# Fitting an antibody to a DUF6508 domain, mutation by mutation

The surface this antibody covers is mostly helical, with a few loops between the helices. One helix presents a glutamine, a leucine, an arginine and a histidine. Another stretch is rich in arginine and runs through a phenylalanine into a short loop, with a tryptophan and a proline nearby.

The target is a DUF6508 domain-containing protein from Nitriliruptor, and the sequence shown may be one domain of it. All structures and binding outcomes here are computational predictions, and none comes from an assay.

Target sequence: MSETIAGNTGYLGYTGGWAPVCALIEPLERDEPDAIQRLLREAHRSGLVTSFDWPTWMTGRGRELSGHPEQIAGATLEECRRLLVAHVRRDRFVTGHLRAMIDGGEVPTILRRAAELTGNA

Starting antibody Fv: VH: EVQLVESGGGLVQPGGSLRLSCAASGFDIEFRSVHWVRQAPGQGLEWVAYIYGLDGDTSYADSVKGRFTISADTSKNTAYLQMNSLRAEDTAVYYCARVNSRAPSWDSTISFAYWGQGTLVTVSS VL: DIQMTQSPSSLSASVGDRVTITCRASQSISNDLAWYQQKPGKAPKLLIYSTSSLESGVPSRFSGSRSGTDFTLTISSLQPEDFATYYCQQDYGPKIRFTFGQGTKVEIK

A model of the two together, with the target as the first chain:
Amino acid sequence: MSETIAGNTGYLGYTGGWAPVCALIEPLERDEPDAIQRLLREAHRSGLVTSFDWPTWMTGRGRELSGHPEQIAGATLEECRRLLVAHVRRDRFVTGHLRAMIDGGEVPTILRRAAELTGNA
Amino acid sequence: EVQLVESGGGLVQPGGSLRLSCAASGFDIEFRSVHWVRQAPGQGLEWVAYIYGLDGDTSYADSVKGRFTISADTSKNTAYLQMNSLRAEDTAVYYCARVNSRAPSWDSTISFAYWGQGTLVTVSS
Amino acid sequence: DIQMTQSPSSLSASVGDRVTITCRASQSISNDLAWYQQKPGKAPKLLIYSTSSLESGVPSRFSGSRSGTDFTLTISSLQPEDFATYYCQQDYGPKIRFTFGQGTKVEIK
């Protein structure tokens, strides 16, 4: 495993990392210049982007969430993190993936749920 | 327009080293993965390695692990393949490639839509 | 590791023939398979992704299908520009890894 020993168990506790990412909801929805690049940079800086078996996770629990805003509305913070990271990692290999997930509302839905759970709403 | 231009190929003796370059244009390698794929003379294609420029994430084929290192200089929009301890079986045309983006679903194959012209590496005494 | 076995290694055909090339995966890979065409001295060209989706600009005489772990590329009516080598490629699994079949050379009869 190339991740830290703690993995990301402390990402809420040592970076406060959701606040800068959740602040990007409106810039992303307005398609502001560089908003996606800012999302990528902030998610990495915040320690949210970690290695895990995201392709397999997206065939199971991730599939139940992706495309289902009502399911995302009940997701845990870790589920929001994993779903966001799956989209971030997919975008490395599929140009336009994040733009599509923002335009379809999925990324904003994830971020709004995370904002509720972390008191950043 | 997406372009990938490989350079740095040449003749080298077994045990030697060589560094290949892949100069990218039309996209930012900081935010996209770049791959190396090689083809030995008269043989098929073999994926070698990738790098993602933002966080330096990499993966290598087993045939090159420990001998090859992929890196990126995002300020030059260029990826590199450092090849050490070269062997005769490393003789190949080395292509730089980028994955496609036209299928927005999770089930879409990650596949290589953009390729450079290739650079020949010959490992011979 | 997932092995991709292509068959045949080569075939001879005439313009107008229906050509079928098969790629077998050593385990289930869902629809995560692409097909490439390569002409001598040129880089590979992506033809088909996700088993059956044609890349932009690829003629409709090319099609892809799947039965279990067997994937098929079909050229319905071979044209002079279709004489080339064809490769399959998979990208399945938790780590980013890519495996190509060994290739099928399509030659003029």
């Amino acid at each position: 495993m190339s991740e830290t020993i703690a993995g990301n168990t402390g990402y809420l506790g040592y970076t406060g990392g959701w606040a800068p990412v959740c602040a990007l909801i409106e810039p992303l929805e307005r398609d502001e210049p560089d908003a996606i690049q800012r999302l990528l940079r902030e998610a990495h800086r915040s320690g949210l982007v970690t290695s895990f078996d995201w392709p397999t996770w997206m065939t199971g629990r991730g599939r139940e969430l992706s495309g289902h805003p009502e399911q995302i509305a009940g997701a845990t913070l870790e589920e929001c993190r994993r779903l966001l990271v799956a989209h971030v990692r997919r975008d490395r290999f599929v140009t336009g993936h994040l733009r599509a997930m923002i335009d379809g509302g999925e990324v904003p839905t994830i971020l709004r749920r995370a904002a509720e759970l972390t008191g950043n709403a | 327009e997406v372009q990938l231009v490989e350079s740095g190929g040449g003749l080298v003796q077994p045990g030697g080293s060589l560094r290949l370059s892949c100069a990218a244009s039309g996209f930012d390698i900081e935010f996209r993965s770049v791959h190396w794929v090689r083809q030995a003379p008269g043989q098929g294609l073999e994926w070698v390695a990738y790098i993602y420029g933002l966080d330096g994430d990499t993966s290598y084929a087993d045939s090159v692990k420990g001998r090859f290192t992929i890196s990126a200089d995002t300020s030059k929009n260029t990826a590199y393949l450092q090849m050490n301890s070269l062997r005769a079986e490393d003789t190949a045309v080395y292509y730089c490639a980028r994955v496609n983006s036209r299928a927005p679903s999770w089930d879409s194959t990650i596949s290589f839509a953009y390729w450079g012209q290739g650079t020949l590496v010959t490992v011979s005494s | 590791d997932i092995q991709m076995t292509q068959s045949p290694s080569s075939l001879s055909a005439s313009v107008g023939d229906r050509v079928t090339i098969t790629c077998r995966a050593s385990q289930s890979i869902s629809n995560d398979l692409a097909w490439y065409q390569q002409k001598p001295g040129k880089a590979p060209k992506l033809l088909i992704y996700s088993t059956s989706s044609l890349e932009s600009g690829v003629p409709s005489r090319f099609s892809g299908s799947r039965s279990g772990t067997d994937f098929t590329l079909t050229i319905s009516s071979l044209q002079p520009e279709d004489f080339a080598t064809y490769y399959c490629q998979q990208d399945y699994g938790p780590k980013i890894r890519f495996t190509f079949g060994q290739g099928t050379k399509v030659e003029i009869k």

Antibody residues carry H: for the heavy chain or L: for the light chain, while target residues have no prefix. Numbering runs sequentially along each chain. Each trial is compared with the working design, the best one so far.

## Trial 1: L:G93M

Problem: Does a methionine in place of this CDR-L3 glycine change predicted binding?

Solution: L:G93M leaves predicted affinity about the same. The glycine only grazes P55, whereas the methionine rests against W54. Elsewhere, H:W106 loses its contact with H97, so a gain and a loss may cancel. The mutation is not kept.

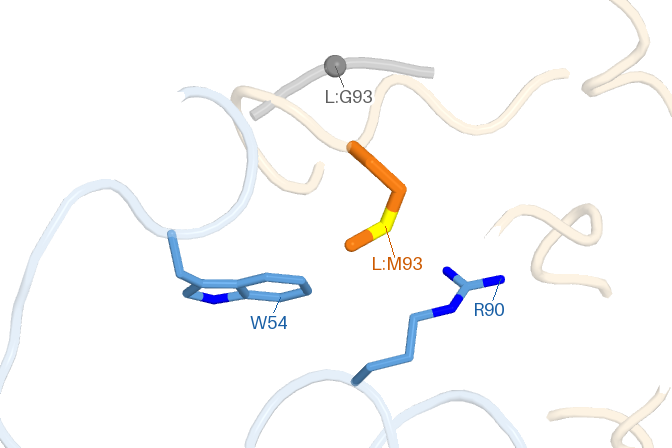
L:G93M beside W54 and R90, with the old side chain in gray, the new one in orange and target residues in blue. Dashes in these pictures mark polar contacts in a single prediction; the text follows the consensus of the predictions, so the two can differ.

## Trial 2: H:F31N

Problem: What happens when a CDR-H1 phenylalanine becomes a small, polar asparagine?

Solution: H:F31N is expected to hurt. The original ring lies against Q37, L40 and R41 on one face of a helix. The variant cannot be placed with confidence, so its contacts are unknown, but a short amide probably covers less of that surface. H:F31 stays.

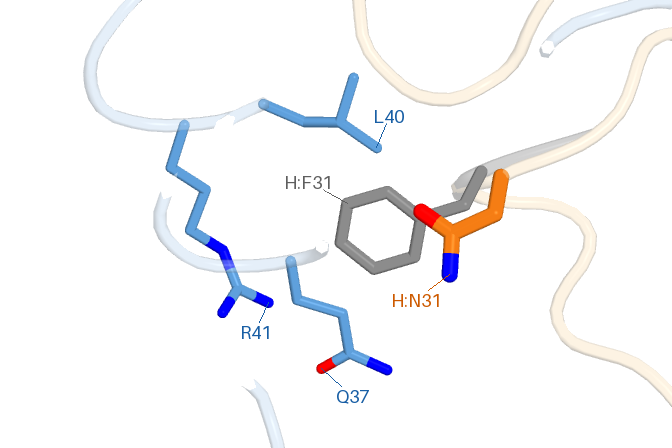
H:F31N overlaid on the earlier design's pose, with Q37, L40 and R41.

## Trial 3: H:F31Q

Problem: How does glutamine, one carbon longer than asparagine, fare at the same position?

Solution: Predicted affinity falls with H:F31Q, and the working design is unchanged. Again there is no reliable model of the complex. Extra reach seems a poor substitute for a broad, nonpolar ring against L40 and its neighbors.

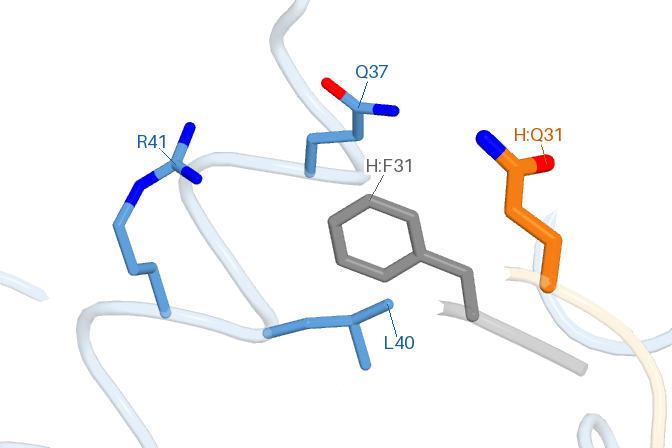
H:F31Q with target residues Q37, L40 and R41.

## Trial 4: H:L54Y

Problem: What does a tyrosine do in place of this CDR-H2 leucine?

Solution: H:L54Y is disfavored by the calculation. The leucine sits against L40 and H44, on the same helix that H:F31 touches. Tyrosine may be too bulky there, although the variant's placement is too uncertain to show a clash. The leucine remains.

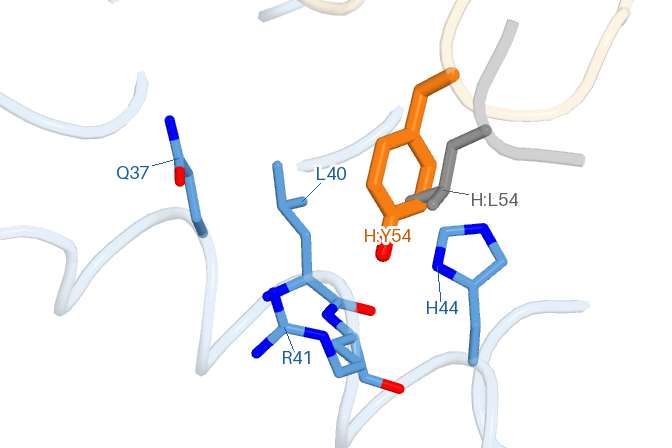
H:L54Y alongside Q37, L40, R41 and H44.

## Trial 5: H:F31M

Problem: How does a flexible, nonpolar methionine compare with the ring of H:F31?

Solution: H:F31M lowers predicted affinity and is set aside. No trustworthy pose shows what becomes of the contacts with Q37, L40 and R41. The result suggests that hydrophobicity alone is insufficient, and that the ring's flat shape matters too.

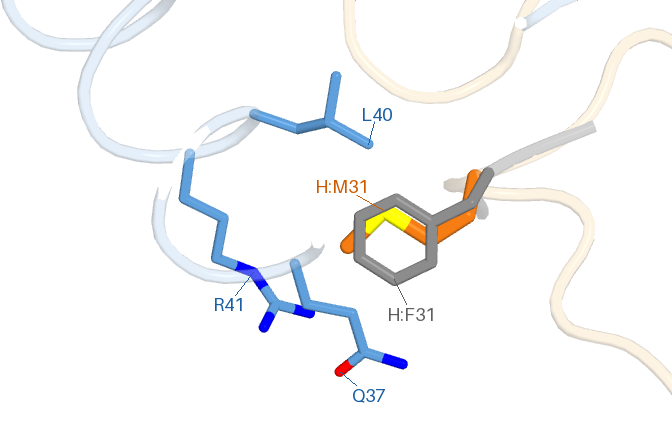
H:F31M next to Q37, L40 and R41.

## Trial 6: H:S105D/L:P94H

Problem: What comes of pairing an aspartate in CDR-H3 with a histidine in CDR-L3?

Solution: H:S105D/L:P94H is computed to be roughly neutral. H:S105 only brushes R90, while H:D105 makes a backbone hydrogen bond to it. L:P94 skims D53 and P55, while L:H94 settles against P55. These closer contacts do not explain the flat result, and neither mutation is carried forward.

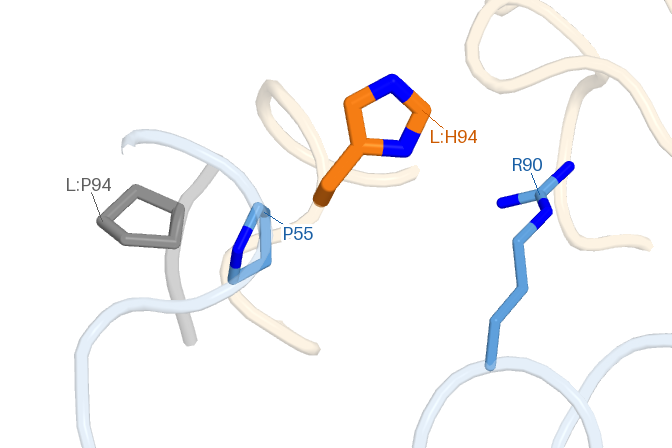
L:P94H with target residues P55 and R90.

## Trial 7: H:D57E

Problem: Does the length of this acidic CDR-H2 side chain matter?

Solution: Predicted affinity hardly moves with H:D57E. Aspartate and glutamate both form salt bridges with R89 and R92. Arginines are long and flexible, which may let them accommodate either acid. The working design keeps its aspartate.

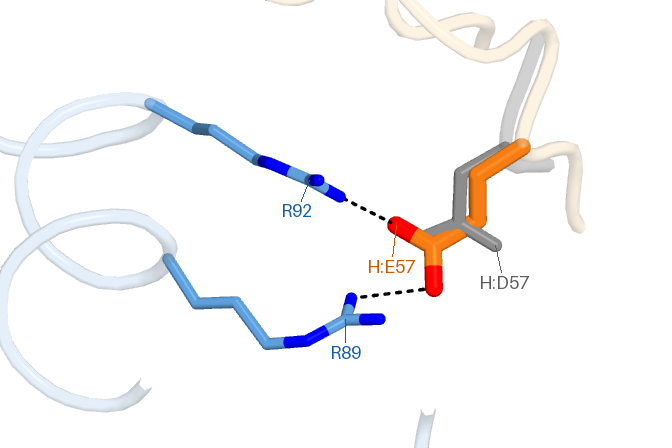
H:D57E beside R89 and R92.

## Trial 8: L:G93M/L:P94K

Problem: What if the CDR-L3 methionine comes with a lysine next door?

Solution: L:G93M/L:P94K is expected to help, and both mutations enter the working design. Here L:M93 makes only glancing contact with P55, as the glycine does. L:K94 lies against P55, where the proline merely skims it and D53.

Methionine alone is neutral in trial 1, which points to the lysine or to the combination, but lysine is not tried alone. Contact with P55 is unlikely to be the whole reason, since histidine makes it too in trial 6. A positive charge near D53 may contribute.

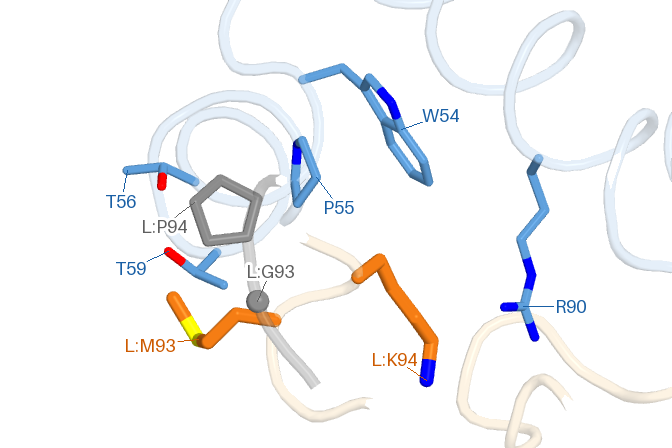
L:G93M/L:P94K with W54, P55, T56, T59 and R90.

## Trial 9: H:Y52W

Problem: What follows from exchanging a CDR-H2 tyrosine for tryptophan?

Solution: Predicted affinity falls sharply with H:Y52W, so the tyrosine stays. It leans on R92, an arginine also held by H:S33, H:D55 and H:D57. The variant has no dependable pose, but a larger ring system could plausibly disturb several of these interactions at once.

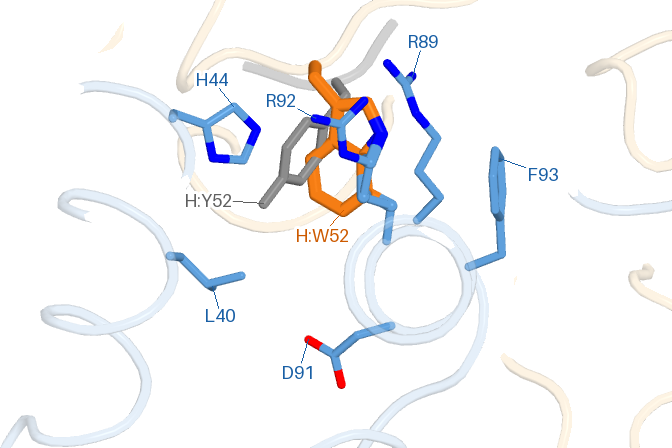
H:Y52W among L40, H44, R89, D91, R92 and F93.

## Trial 10: H:Y52Q/L:I96Y

Problem: How does the design respond to glutamine at that position plus a tyrosine in CDR-L3?

Solution: The calculation strongly disfavors H:Y52Q/L:I96Y, and neither mutation is kept. In the working design, H:Y52 contacts R92 and L:I96 contacts F93. Removing one ring may cost packing and adding another may crowd F93. With two changes and an uncertain structure, the loss cannot be assigned to either.

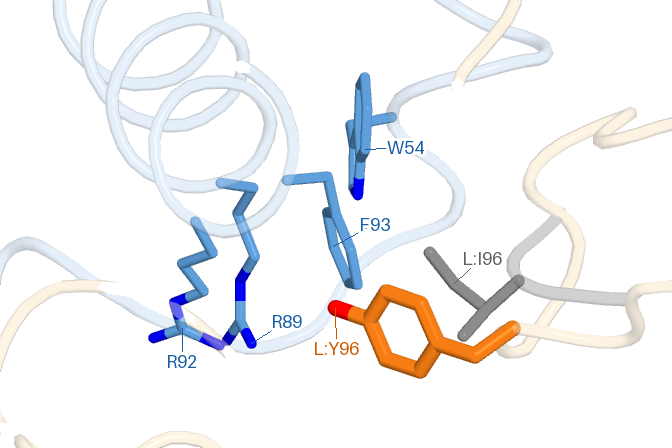
L:I96Y with W54, R89, R92 and F93.

## Trial 11: H:F31Y

Problem: What is the effect of adding a single hydroxyl to the ring of H:F31?

Solution: H:F31Y is expected to hurt, and phenylalanine is retained. The patch formed by Q37, L40 and R41 may lack room or a polar partner for the hydroxyl. That remains an inference, because the variant's binding geometry is unresolved.

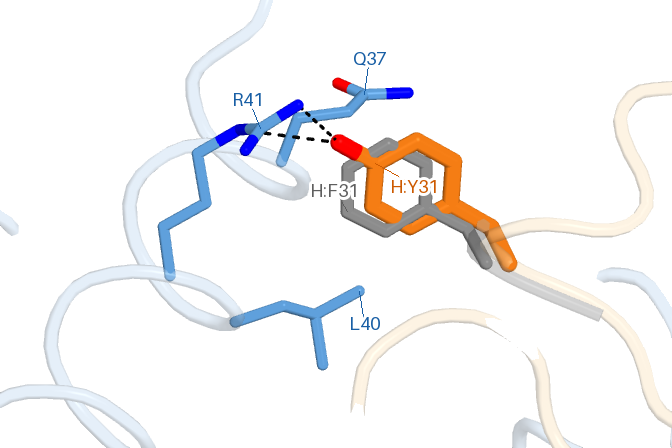
H:F31Y near Q37, L40 and R41.

## Trial 12: H:N100D

Problem: What changes when a CDR-H3 asparagine becomes the similarly shaped aspartate?

Solution: Predicted affinity rises with H:N100D, which joins the working design. The asparagine scarcely reaches T95. The aspartate nestles against it and hydrogen bonds to both its backbone and its side chain. A carboxylate has two accepting oxygens, which probably suits a loop offering a backbone NH and a hydroxyl close together.

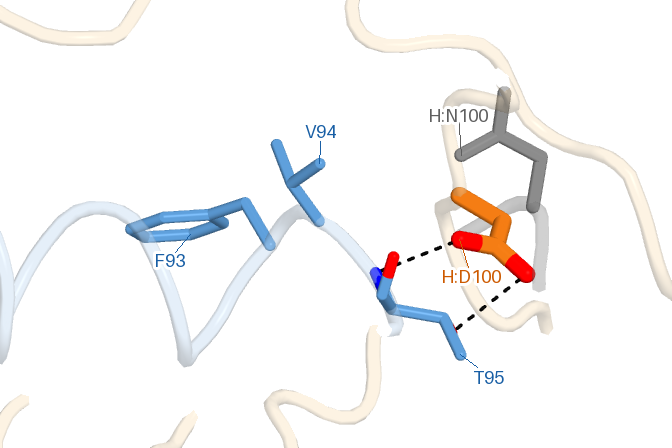
H:N100D beside F93, V94 and T95.

## Trial 13: H:F31L

Problem: How does a branched, nonpolar leucine perform in place of H:F31?

Solution: H:F31L is expected to hurt a great deal and is dropped. Leucine keeps the contact with Q37 but loses those with L40 and R41, apparently too small to span the patch. The backbone hydrogen bond between H:S108 and R90 also disappears, hinting at a wider shift.

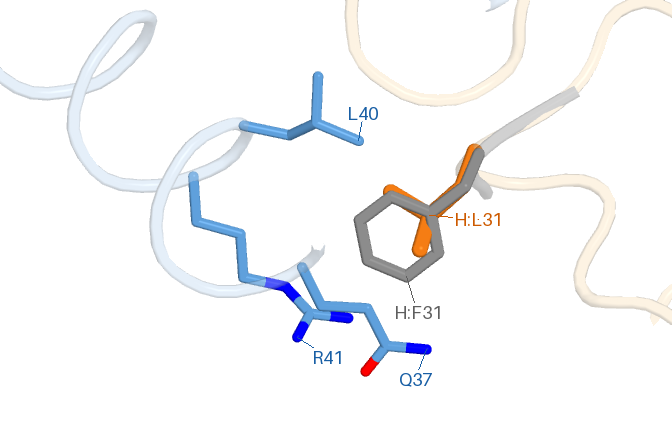
H:F31L with Q37, L40 and R41.

## Trial 14: H:V99T

Problem: What happens when one methyl group of a CDR-H3 valine becomes a hydroxyl?

Solution: H:V99T is strongly favored by the calculation and is carried forward. Valine makes a nonpolar contact with F93, whereas threonine hydrogen bonds to that residue's backbone.

New hydrogen bonds also appear elsewhere: H:Y50 to R92, H:W106 to S66, and the backbone of H:D100 to that of F93. Threonine adds a polar anchor with almost no change in bulk, which may seat the loop and its neighbors more snugly.

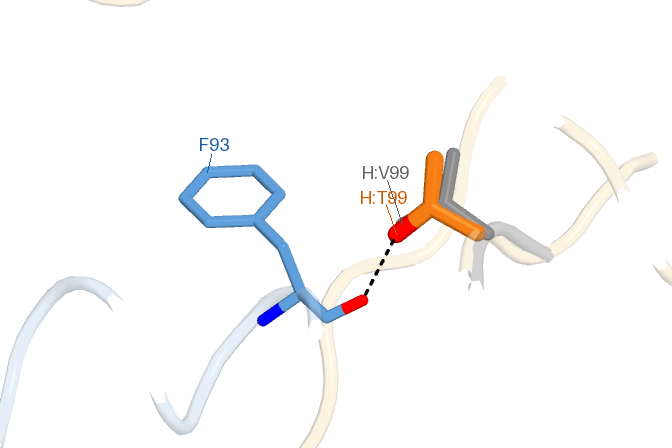
H:V99T next to target residue F93.

## Trial 15: H:S33R/H:L54G

Problem: What results from an arginine in CDR-H1 together with a glycine in CDR-H2?

Solution: H:S33R/H:L54G brings a large fall in predicted affinity, and the working design stands. H:S33 hydrogen bonds to the R92 backbone through both its own backbone and its hydroxyl, and touches F93. H:L54 at this stage covers L40, R41 and H44.

The variant yields no convincing pose. Arginine may be too large and too positive beside R92, and glycine has no side chain to replace the leucine, but their effects cannot be separated.

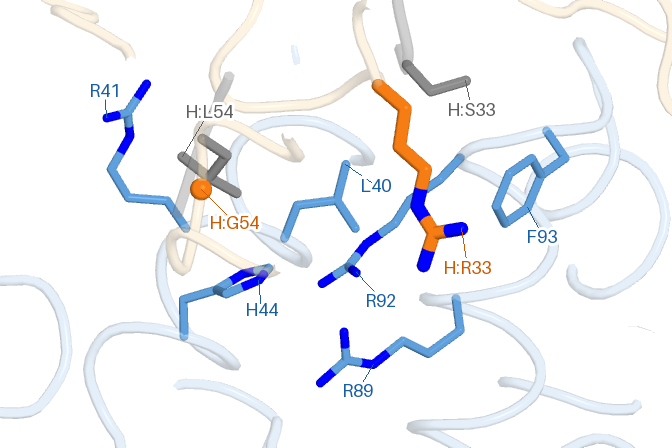
H:S33R/H:L54G with L40, R41, H44, R89, R92 and F93.

## The final design: H:V99T/H:N100D/L:G93M/L:P94K

The best design combines the mutations from trials 8, 12 and 14. The calculation favors it far above the starting antibody, and its interface is modelled with confidence.

Final sequences: VH: EVQLVESGGGLVQPGGSLRLSCAASGFDIEFRSVHWVRQAPGQGLEWVAYIYGLDGDTSYADSVKGRFTISADTSKNTAYLQMNSLRAEDTAVYYCARTDSRAPSWDSTISFAYWGQGTLVTVSS VL: DIQMTQSPSSLSASVGDRVTITCRASQSISNDLAWYQQKPGKAPKLLIYSTSSLESGVPSRFSGSRSGTDFTLTISSLQPEDFATYYCQQDYMKKIRFTFGQGTKVEIK

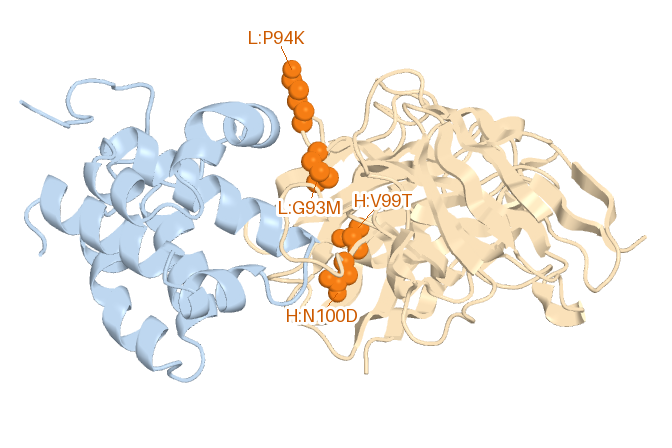
The whole final complex, with the target in pale blue, the binder in pale orange and the side chains that differ from the start as orange spheres.

## What this target wants from a binder

The predictions favor a binder built around R92 and F93. Acids at H:55 and H:57 pair with R92, and H:57, where aspartate and glutamate do about equally well, also reaches R89. The small H:S33 bonds to the R92 backbone, with H:Y52 against the same residue. H:H35, H:Y50, H:I110 and L:I96 surround F93.

Along the stretch from F93 to T95, compact hydrogen-bonding side chains are favored: threonine at H:99 gives the largest predicted gain, and aspartate at H:100 also helps. On the helix from Q37 to H44, the preference is for nonpolar side chains of a particular shape. Phenylalanine at H:31 outranks every replacement tried, and leucine at H:54 outranks tyrosine.

In CDR-L3, methionine and lysine are favored as a pair. In the final model, L:M93 contacts W54 and F93, and L:K94 forms a salt bridge with D53. That model also has H:W106 against W54, M58, A86, H87 and R90, and salt bridges from H:E30 to R41, H:R32 to D91 and H:D107 to R63, though no trial tests these four binder positions.

The predictions argue against replacing H:F31, enlarging H:Y52 or H:L54, and the pairs H:Y52Q/L:I96Y and H:S33R/H:L54G. They favor preserving that packing while adding hydrogen bonds to the target's backbone with little change in side-chain size.